Designing a minibinder against an HPr family phosphocarrier protein

The site on this HPr family phosphocarrier protein from Propionibacteriaceae posed a mixed chemical problem. A helical patch of small and aliphatic side chains lay among arginines and a glutamate, so a binder had to cover a greasy surface while accommodating charges of both signs. The starting design, a 93-residue minibinder, approached it with two helices. All structures and binding outcomes here are predictions from computer models, with none measured by experiment.

Target sequence: MMSRTVVVADPQGVHAMLVHELCQTADEYSSSVWILTQGNRSSLARAVELLALGIRSGTPVKVVADGIDEAEALAAVCALLEFAP

Starting binder sequence: PSEEQREVFHRIQDVLAFMIVHVRASFNARVREMILRALEFLRDQAEEQGLEDIAERIEELYERVARASEDEAEELVEAMRELREIVEEAANN

The predicted pose of the binder on its target:
Amino acid sequence: MMSRTVVVADPQGVHAMLVHELCQTADEYSSSVWILTQGNRSSLARAVELLALGIRSGTPVKVVADGIDEAEALAAVCALLEFAP
Amino acid sequence: PSEEQREVFHRIQDVLAFMIVHVRASFNARVREMILRALEFLRDQAEEQGLEDIAERIEELYERVARASEDEAEELVEAMRELREIVEEAANN
């Protein structure tokens, strides 16, 4: 299990297109990936729930990956969150 | 509406669109749980922004999703579409 806190860089926050990319990217790995922010938790397997959180630009989020490829999964998801498109 | 209220309206629209896709593909226990949790988040956000009528309608949809059988997918889709129309009208007025 590995985790990293990143700040959401996208000016629109975690919007529908970014949710799609996050969930597609997480699905490429065998590890389970989820995020923790503001007392809430959402798995990247649950796109509808993730979008509904309403995570805004500049919000710190803790990304957690747990599995055989957790290091790679964590790096890929964090890159999507911390680099603006 | 305020900028924050517009953000909530747009988010509700997007989340409902995602819900419709998932319900049409497969309305099972996992999809139900995901949808219920999303509706709780949206209801709380609507309440925070003073959108009481919208929050109440979200709560009604929540109860409908919680009680629906797995063969009632199209009825849920229609309820979600109706809520999207209500939210769209509220956003424009």

Each mutant was made from the current lead, initially the starting design, and compared with it. Edits always refer to binder residues.

The first edit, Arg11→Thr, shortened a first-helix side chain that lay against target Ala52 and Gly54, near the like charge of target Arg56. Predicted affinity decreased sharply, and the model could not place the binder reliably. The arginine's long reach may have been worth more than any repulsion cost.

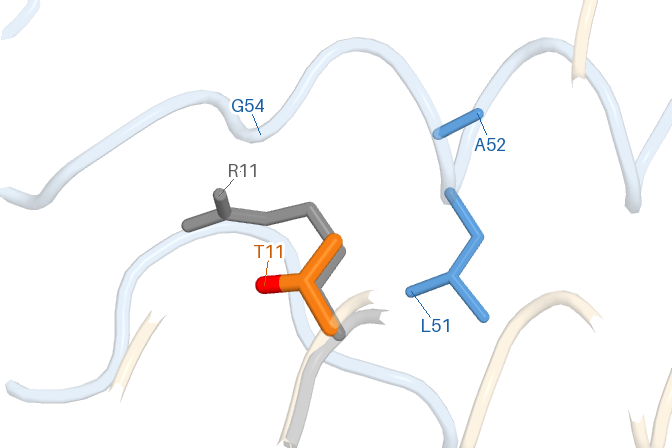
Arg11→Thr is overlaid on the starting pose near target Leu51, Ala52 and Gly54, with the old side chain gray, the new one orange and target residues blue. The close-ups each come from a single predicted structure, whose polar contacts are dashed; the text goes by what most predictions agree on, which may be fewer bonds.

Glu7→Gln + Arg11→Glu neutralized the binder's salt-bridge partner for target Arg56 and reversed the charge beside target Gly54. There was a large decrease in predicted affinity, with no dependable binding geometry. Glutamate at 11 might have attracted Arg56, but any such benefit did not offset the losses, which could not be divided between the edits.

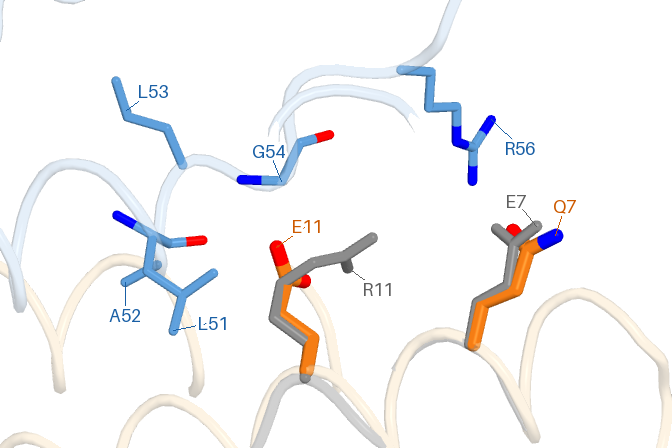
Glu7→Gln + Arg11→Glu is overlaid on the starting pose beside target Ala52, Gly54 and Arg56.

On the second helix, Arg37→Glu replaced a residue that formed a salt bridge with target Glu49 and a hydrogen bond to the backbone of target Arg41. Predicted affinity decreased steeply, and the complex became uncertain. Setting one carboxylate against another probably turned attraction into repulsion.

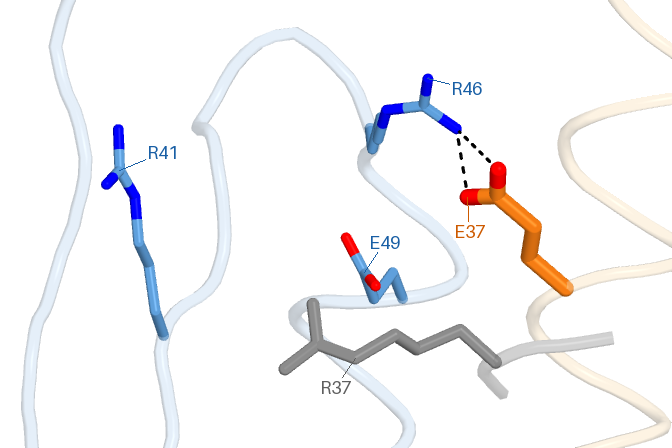
Arg37→Glu is shown with target Arg41, Arg46 and Glu49.

Phe18→Gly + Leu42→Asp changed two hydrophobic residues. Phe18 had covered target Ala16, Ala47, Val48 and Leu51, while Leu42 had touched target Ala52. The pair greatly decreased predicted affinity and left no trustworthy pose. Either edit could have been responsible: glycine removes a side chain and destabilizes helices, and aspartate is costly to bury against a methyl group.

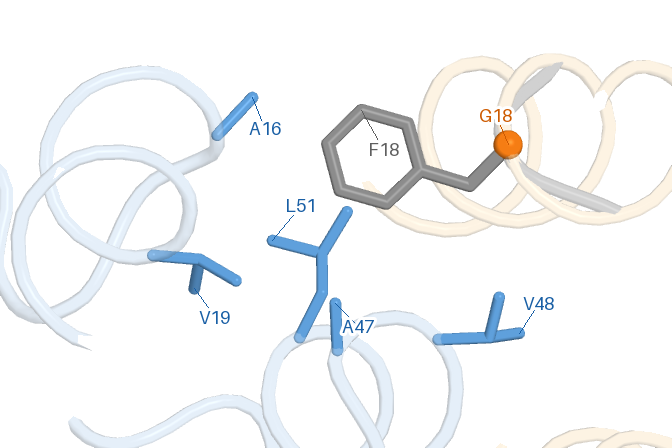
Phe18→Gly, from the double mutant, is overlaid on the starting pose near target Ala16, Ala47, Val48 and Leu51.

In Met34→Asn + Glu48→Ala, the methionine had rested against target Arg46 and Val48, whereas the binder's Glu48 had no consistent partner on the target. Predicted affinity increased, and this mutant became the current lead. Asn34 kept both contacts and added hydrogen bonds to the backbone of target Val48 and Glu49. Elsewhere, Phe18 reached target Val19, and Arg37 sat near the like charge of target Arg46. The new bonds were a plausible source of the gain, since Ala48 also stayed clear of the target, but the two edits were not separated.

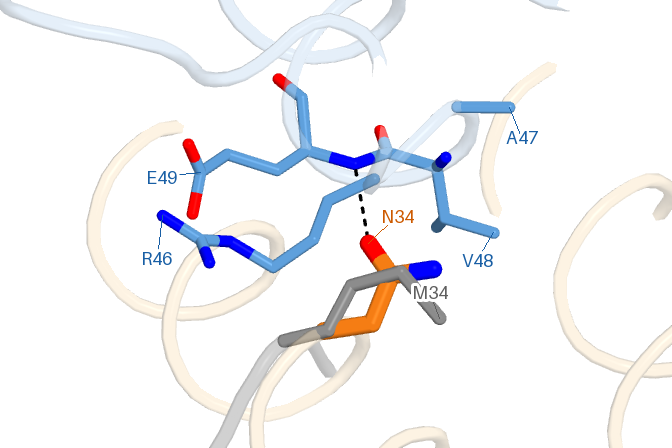
Met34→Asn is shown with target Arg46, Ala47, Val48 and Glu49.

Val15→Ala trimmed a first-helix residue that sat against target Leu51 and Ala52. The decrease in predicted affinity was large, and no convincing arrangement emerged. Losing two methyl groups probably left a gap over the hydrophobic patch.

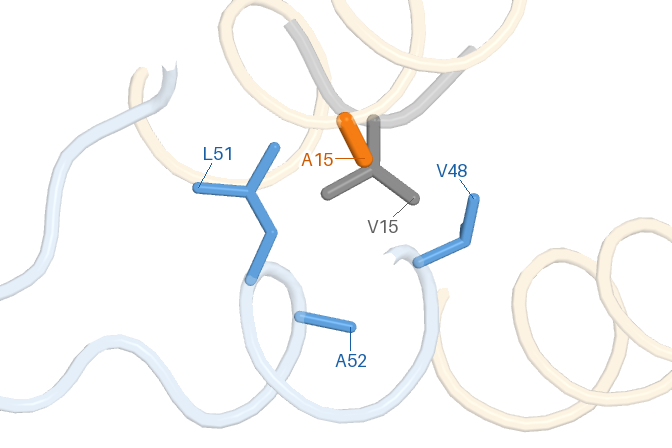
Val15→Ala is shown with target Val48, Leu51 and Ala52.

Leu42→Ala shortened the second-helix residue touching target Ala52. Predicted affinity again decreased heavily, with the binder's position unresolved. That was a large effect for so modest a contact, so the leucine may also have braced the binder's own helices.

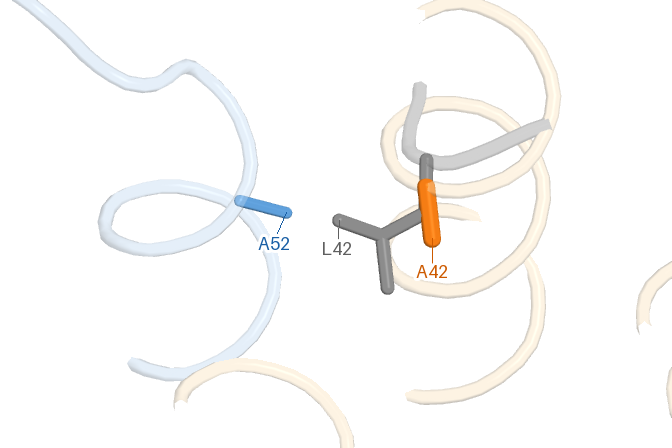
Leu42→Ala is overlaid on the current lead's pose beside target Ala52.

Arg37→His revisited the residue that paired with target Glu49, bonded to the backbone of target Arg41 and now lay close to target Arg46. This edit increased predicted affinity and joined the current lead. His37 gave up the salt bridge and the backbone bond but still touched Glu49 and hydrogen-bonded to it. A mostly neutral histidine could plausibly satisfy that carboxylate without repelling Arg46, whereas the glutamate tried earlier would have opposed Glu49.

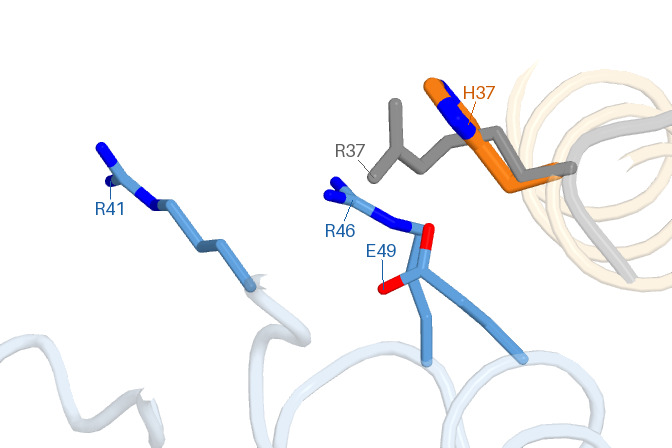
Arg37→His is shown with target Arg41, Arg46 and Glu49.

Glu33→Asp removed one methylene from a second-helix residue that formed a salt bridge with target Arg46. Predicted affinity was essentially unchanged, and the current lead kept Glu33. Aspartate preserved the bridge, suggesting that either length could reach the flexible arginine. His37 lost its hydrogen bond to target Glu49 at no evident cost, so that bond alone may not have explained histidine's advantage.

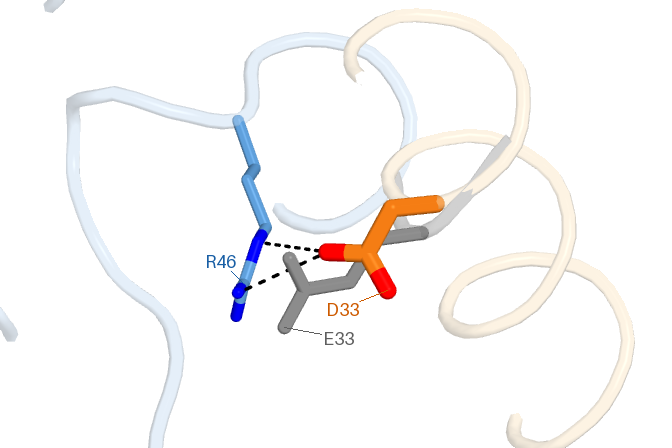
Glu33→Asp is shown with target Arg46.

Arg11→Thr was then tried in the current lead, where the arginine touched target Gly54 and remained near target Arg56. Predicted affinity decreased by a wide margin, and the pose was again unreliable. The changes on the second helix had evidently not made this long side chain dispensable, although its sparse contacts did not fully explain why.

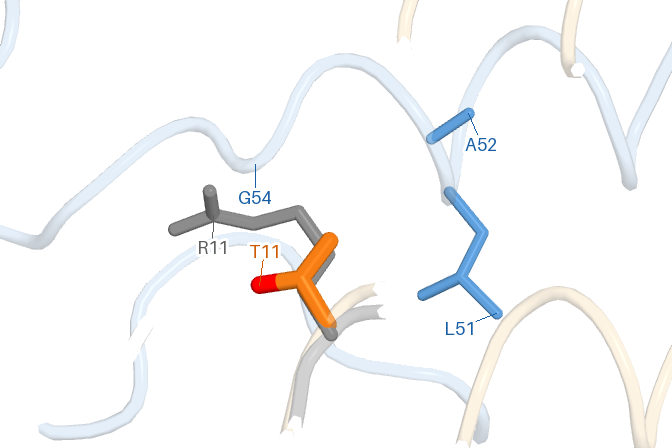
Arg11→Thr is overlaid on the current lead's pose near target Leu51, Ala52 and Gly54.

Val15→Arg put a long, charged side chain where valine had met target Leu51 and Ala52. A steep decrease in predicted affinity followed, with no credible complex. The guanidinium group probably found neither room nor a polar partner on this surface.

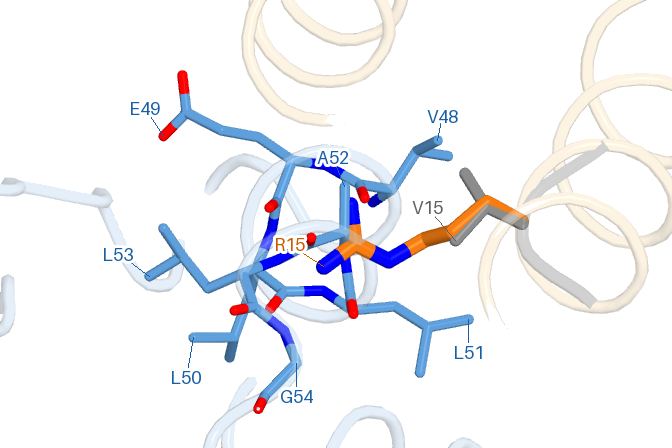
Val15→Arg is overlaid on the current lead's pose beside the target stretch from Val48 to Gly54.

Ala38→Gln enlarged a second-helix residue whose methyl group touched target Val48. Predicted affinity decreased drastically, and the model settled on no clear placement. Alanine likely allowed a close approach between the helices that a longer, polar side chain obstructed.

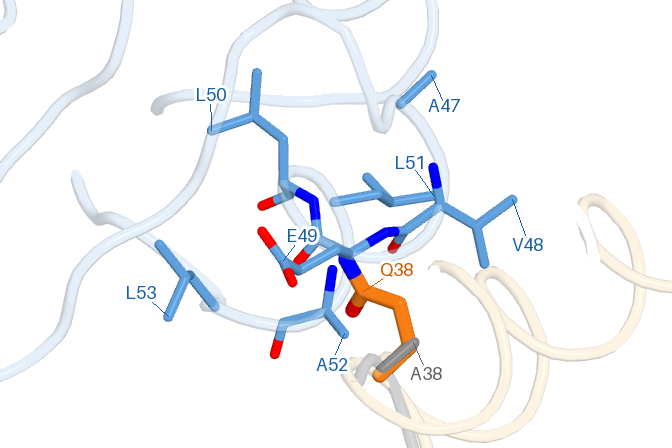
Ala38→Gln is overlaid on the current lead's pose beside the target stretch from Ala47 to Leu53.

Val15→Phe offered an aromatic ring in place of valine's contact with target Leu51 and Ala52. It produced a large decrease in predicted affinity and left the binding mode in doubt. Taken with alanine and arginine, this suggested a closely sized space in which being hydrophobic was not enough.

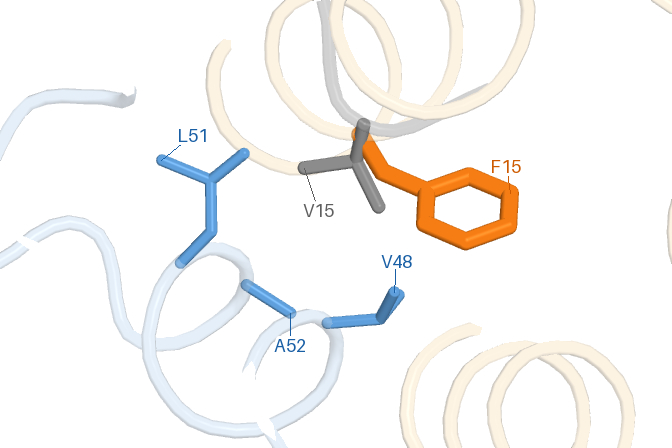
Val15→Phe is shown with target Val48, Leu51 and Ala52.

Arg11→Tyr + Phe41→Arg altered both helices. Arg11 had touched target Gly54, and Phe41 had spread across target Asn40, Glu49, Ala52 and Leu53. Predicted affinity decreased greatly. Tyr11 kept the Gly54 contact and hydrogen-bonded to the backbone of target Leu51. The binder's new Arg41 bonded to the backbone of the target's own Arg41 and retained Ala52 and Leu53, but lost Asn40 and Glu49. Phe18 picked up target Ala16, while Leu42 lost target Ala52. The added hydrogen bonds apparently could not repay the disturbed packing, though neither edit could be blamed alone.

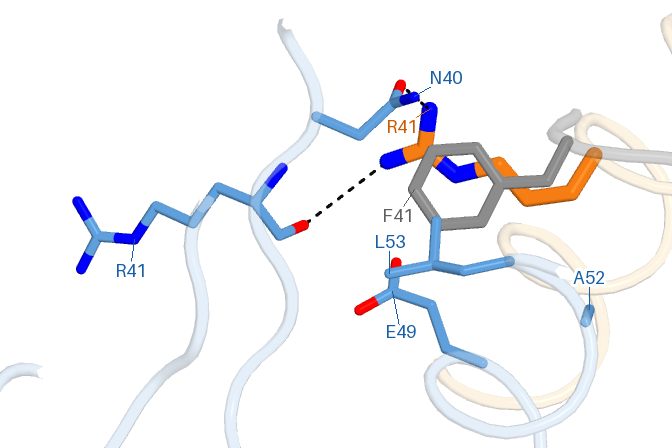
Phe41→Arg, from the double mutant, is shown with target Asn40, Arg41, Glu49, Ala52 and Leu53.

Phe18→Trp widened the ring that lay among target Val19, Ala47, Val48 and Leu51. For this mutant, predicted affinity decreased sharply and no well-defined complex appeared. The indole was probably too bulky for the available space.

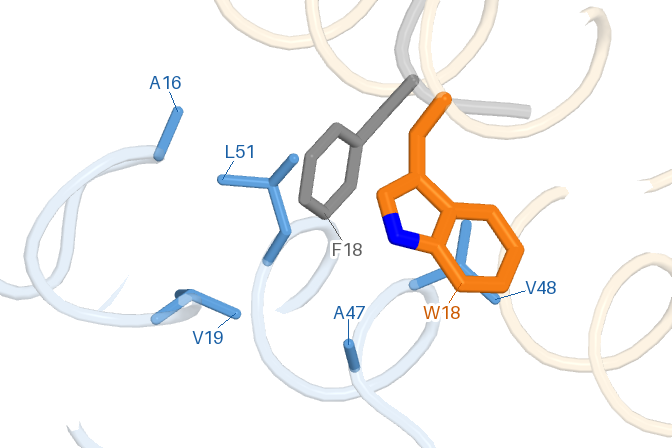
Phe18→Trp is shown with target Ala16, Val19, Ala47, Val48 and Leu51.

Asn34→His replaced the amide that touched target Arg46 and Val48 and bonded to the backbone of Val48 and Glu49. The result was a large decrease in predicted affinity. His34 touched and hydrogen-bonded to Arg46, but the Val48 contact and both backbone bonds disappeared, and Phe41 lost target Asn40. The ring seemed unable to reproduce asparagine's fit against the main chain.

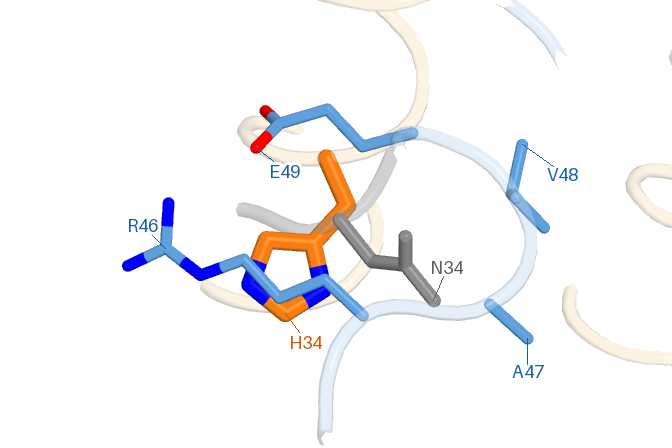
Asn34→His is shown with target Arg46, Ala47, Val48 and Glu49.

Phe18→Met exchanged the ring against target Val19, Ala47, Val48 and Leu51 for an unbranched side chain. An increase in predicted affinity made this the current lead. Met18 kept Ala47, Val48 and Leu51 and touched Ala16 instead of Val19. Its flexibility probably let it follow the surface more closely than phenylalanine or tryptophan, while supplying the hydrophobic bulk that glycine lacked.

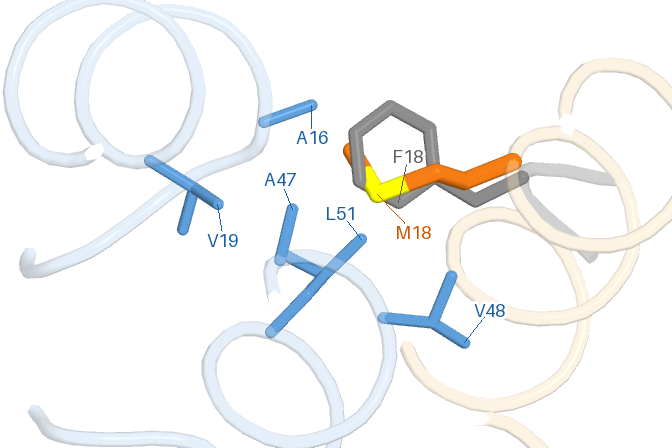
Phe18→Met is shown with target Ala16, Val19, Ala47, Val48 and Leu51.

Asn34→Ser + Gln45→Met changed two residues that hydrogen-bonded to target backbone, Asn34 at Val48 and Glu49, and Gln45 at Ala52. Together they decreased predicted affinity severely. Ser34 kept the Arg46 contact and the Glu49 bond but lost Val48, and Met45 made no lasting contact. Leu42 also lost target Ala52, and Arg11 no longer lay near target Arg56. Giving up backbone bonds at two places probably loosened the second helix.

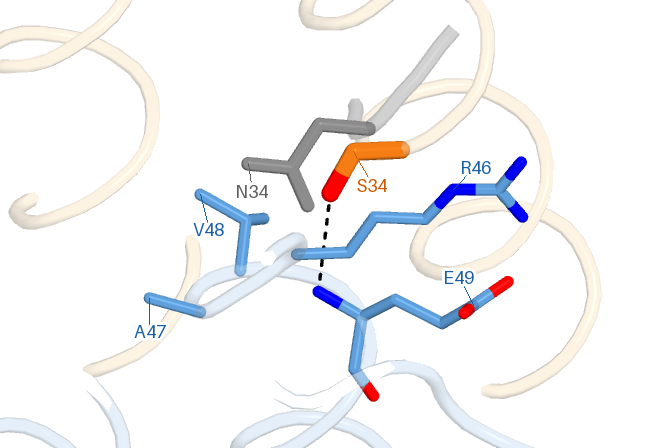
Asn34→Ser, from the double mutant, is shown with target Arg46, Ala47, Val48 and Glu49.

Asn34→Ser alone shortened the same partner of target Arg46, Val48 and Glu49 while leaving Gln45 intact. Predicted affinity decreased, though less than for the pair. Serine again held Arg46 and the Glu49 backbone but seemed too short to engage Val48. The comparison suggested that both Asn34 and Gln45 contributed.

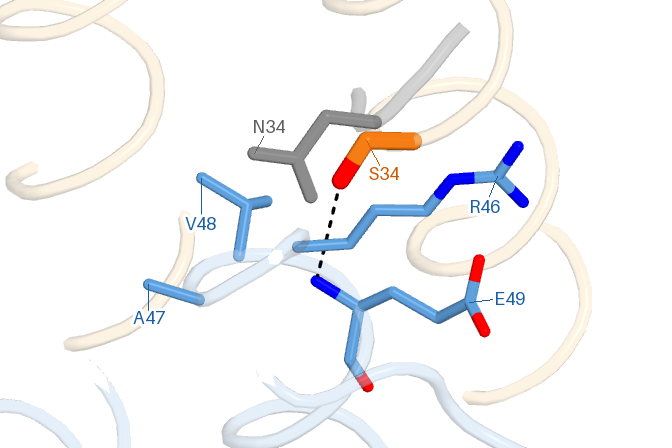
The single edit Asn34→Ser is shown with target Arg46, Ala47, Val48 and Glu49.

The best design overall carried Phe18→Met + Met34→Asn + Arg37→His + Glu48→Ala. Its predicted affinity showed a large increase over the start, and its interface was modelled with confidence.

Final binder sequence: PSEEQREVFHRIQDVLAMMIVHVRASFNARVRENILHALEFLRDQAEAQGLEDIAERIEELYERVARASEDEAEELVEAMRELREIVEEAANN

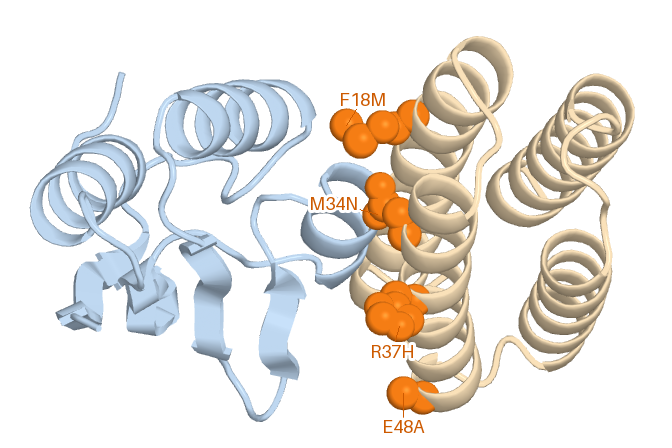
The final complex is shown with the target pale blue, the binder pale orange and the side chains that differ from the start as orange spheres.

For this target, the predictions favored closely fitted hydrophobic side chains over Val48, Leu51 and Ala52. On the binder, that meant valine at 15, flexible methionine at 18, small alanine at 38 and leucine at 42. Phe41 extended the cover to target Leu53, though it was changed only in a pair, and binder Met19 and His22 touched target Val48 but went untested.

Around that core, the predictions favored neutral polar partners: Asn34 for the backbone of target Val48 and Glu49, His37 for the Glu49 side chain, and probably Gln45 for the backbone of target Ala52. They also favored keeping Arg11 beside target Gly54. Binder Glu7 paired with target Arg56 but was never tested alone, and either acid served at 33. The changes to avoid were extra bulk at 15, 18 or 38, trimming at 11, 15 or 42, charge on the hydrophobic patch, an acid facing target Glu49, and side chains at 34 that gave up asparagine's backbone hydrogen bonds.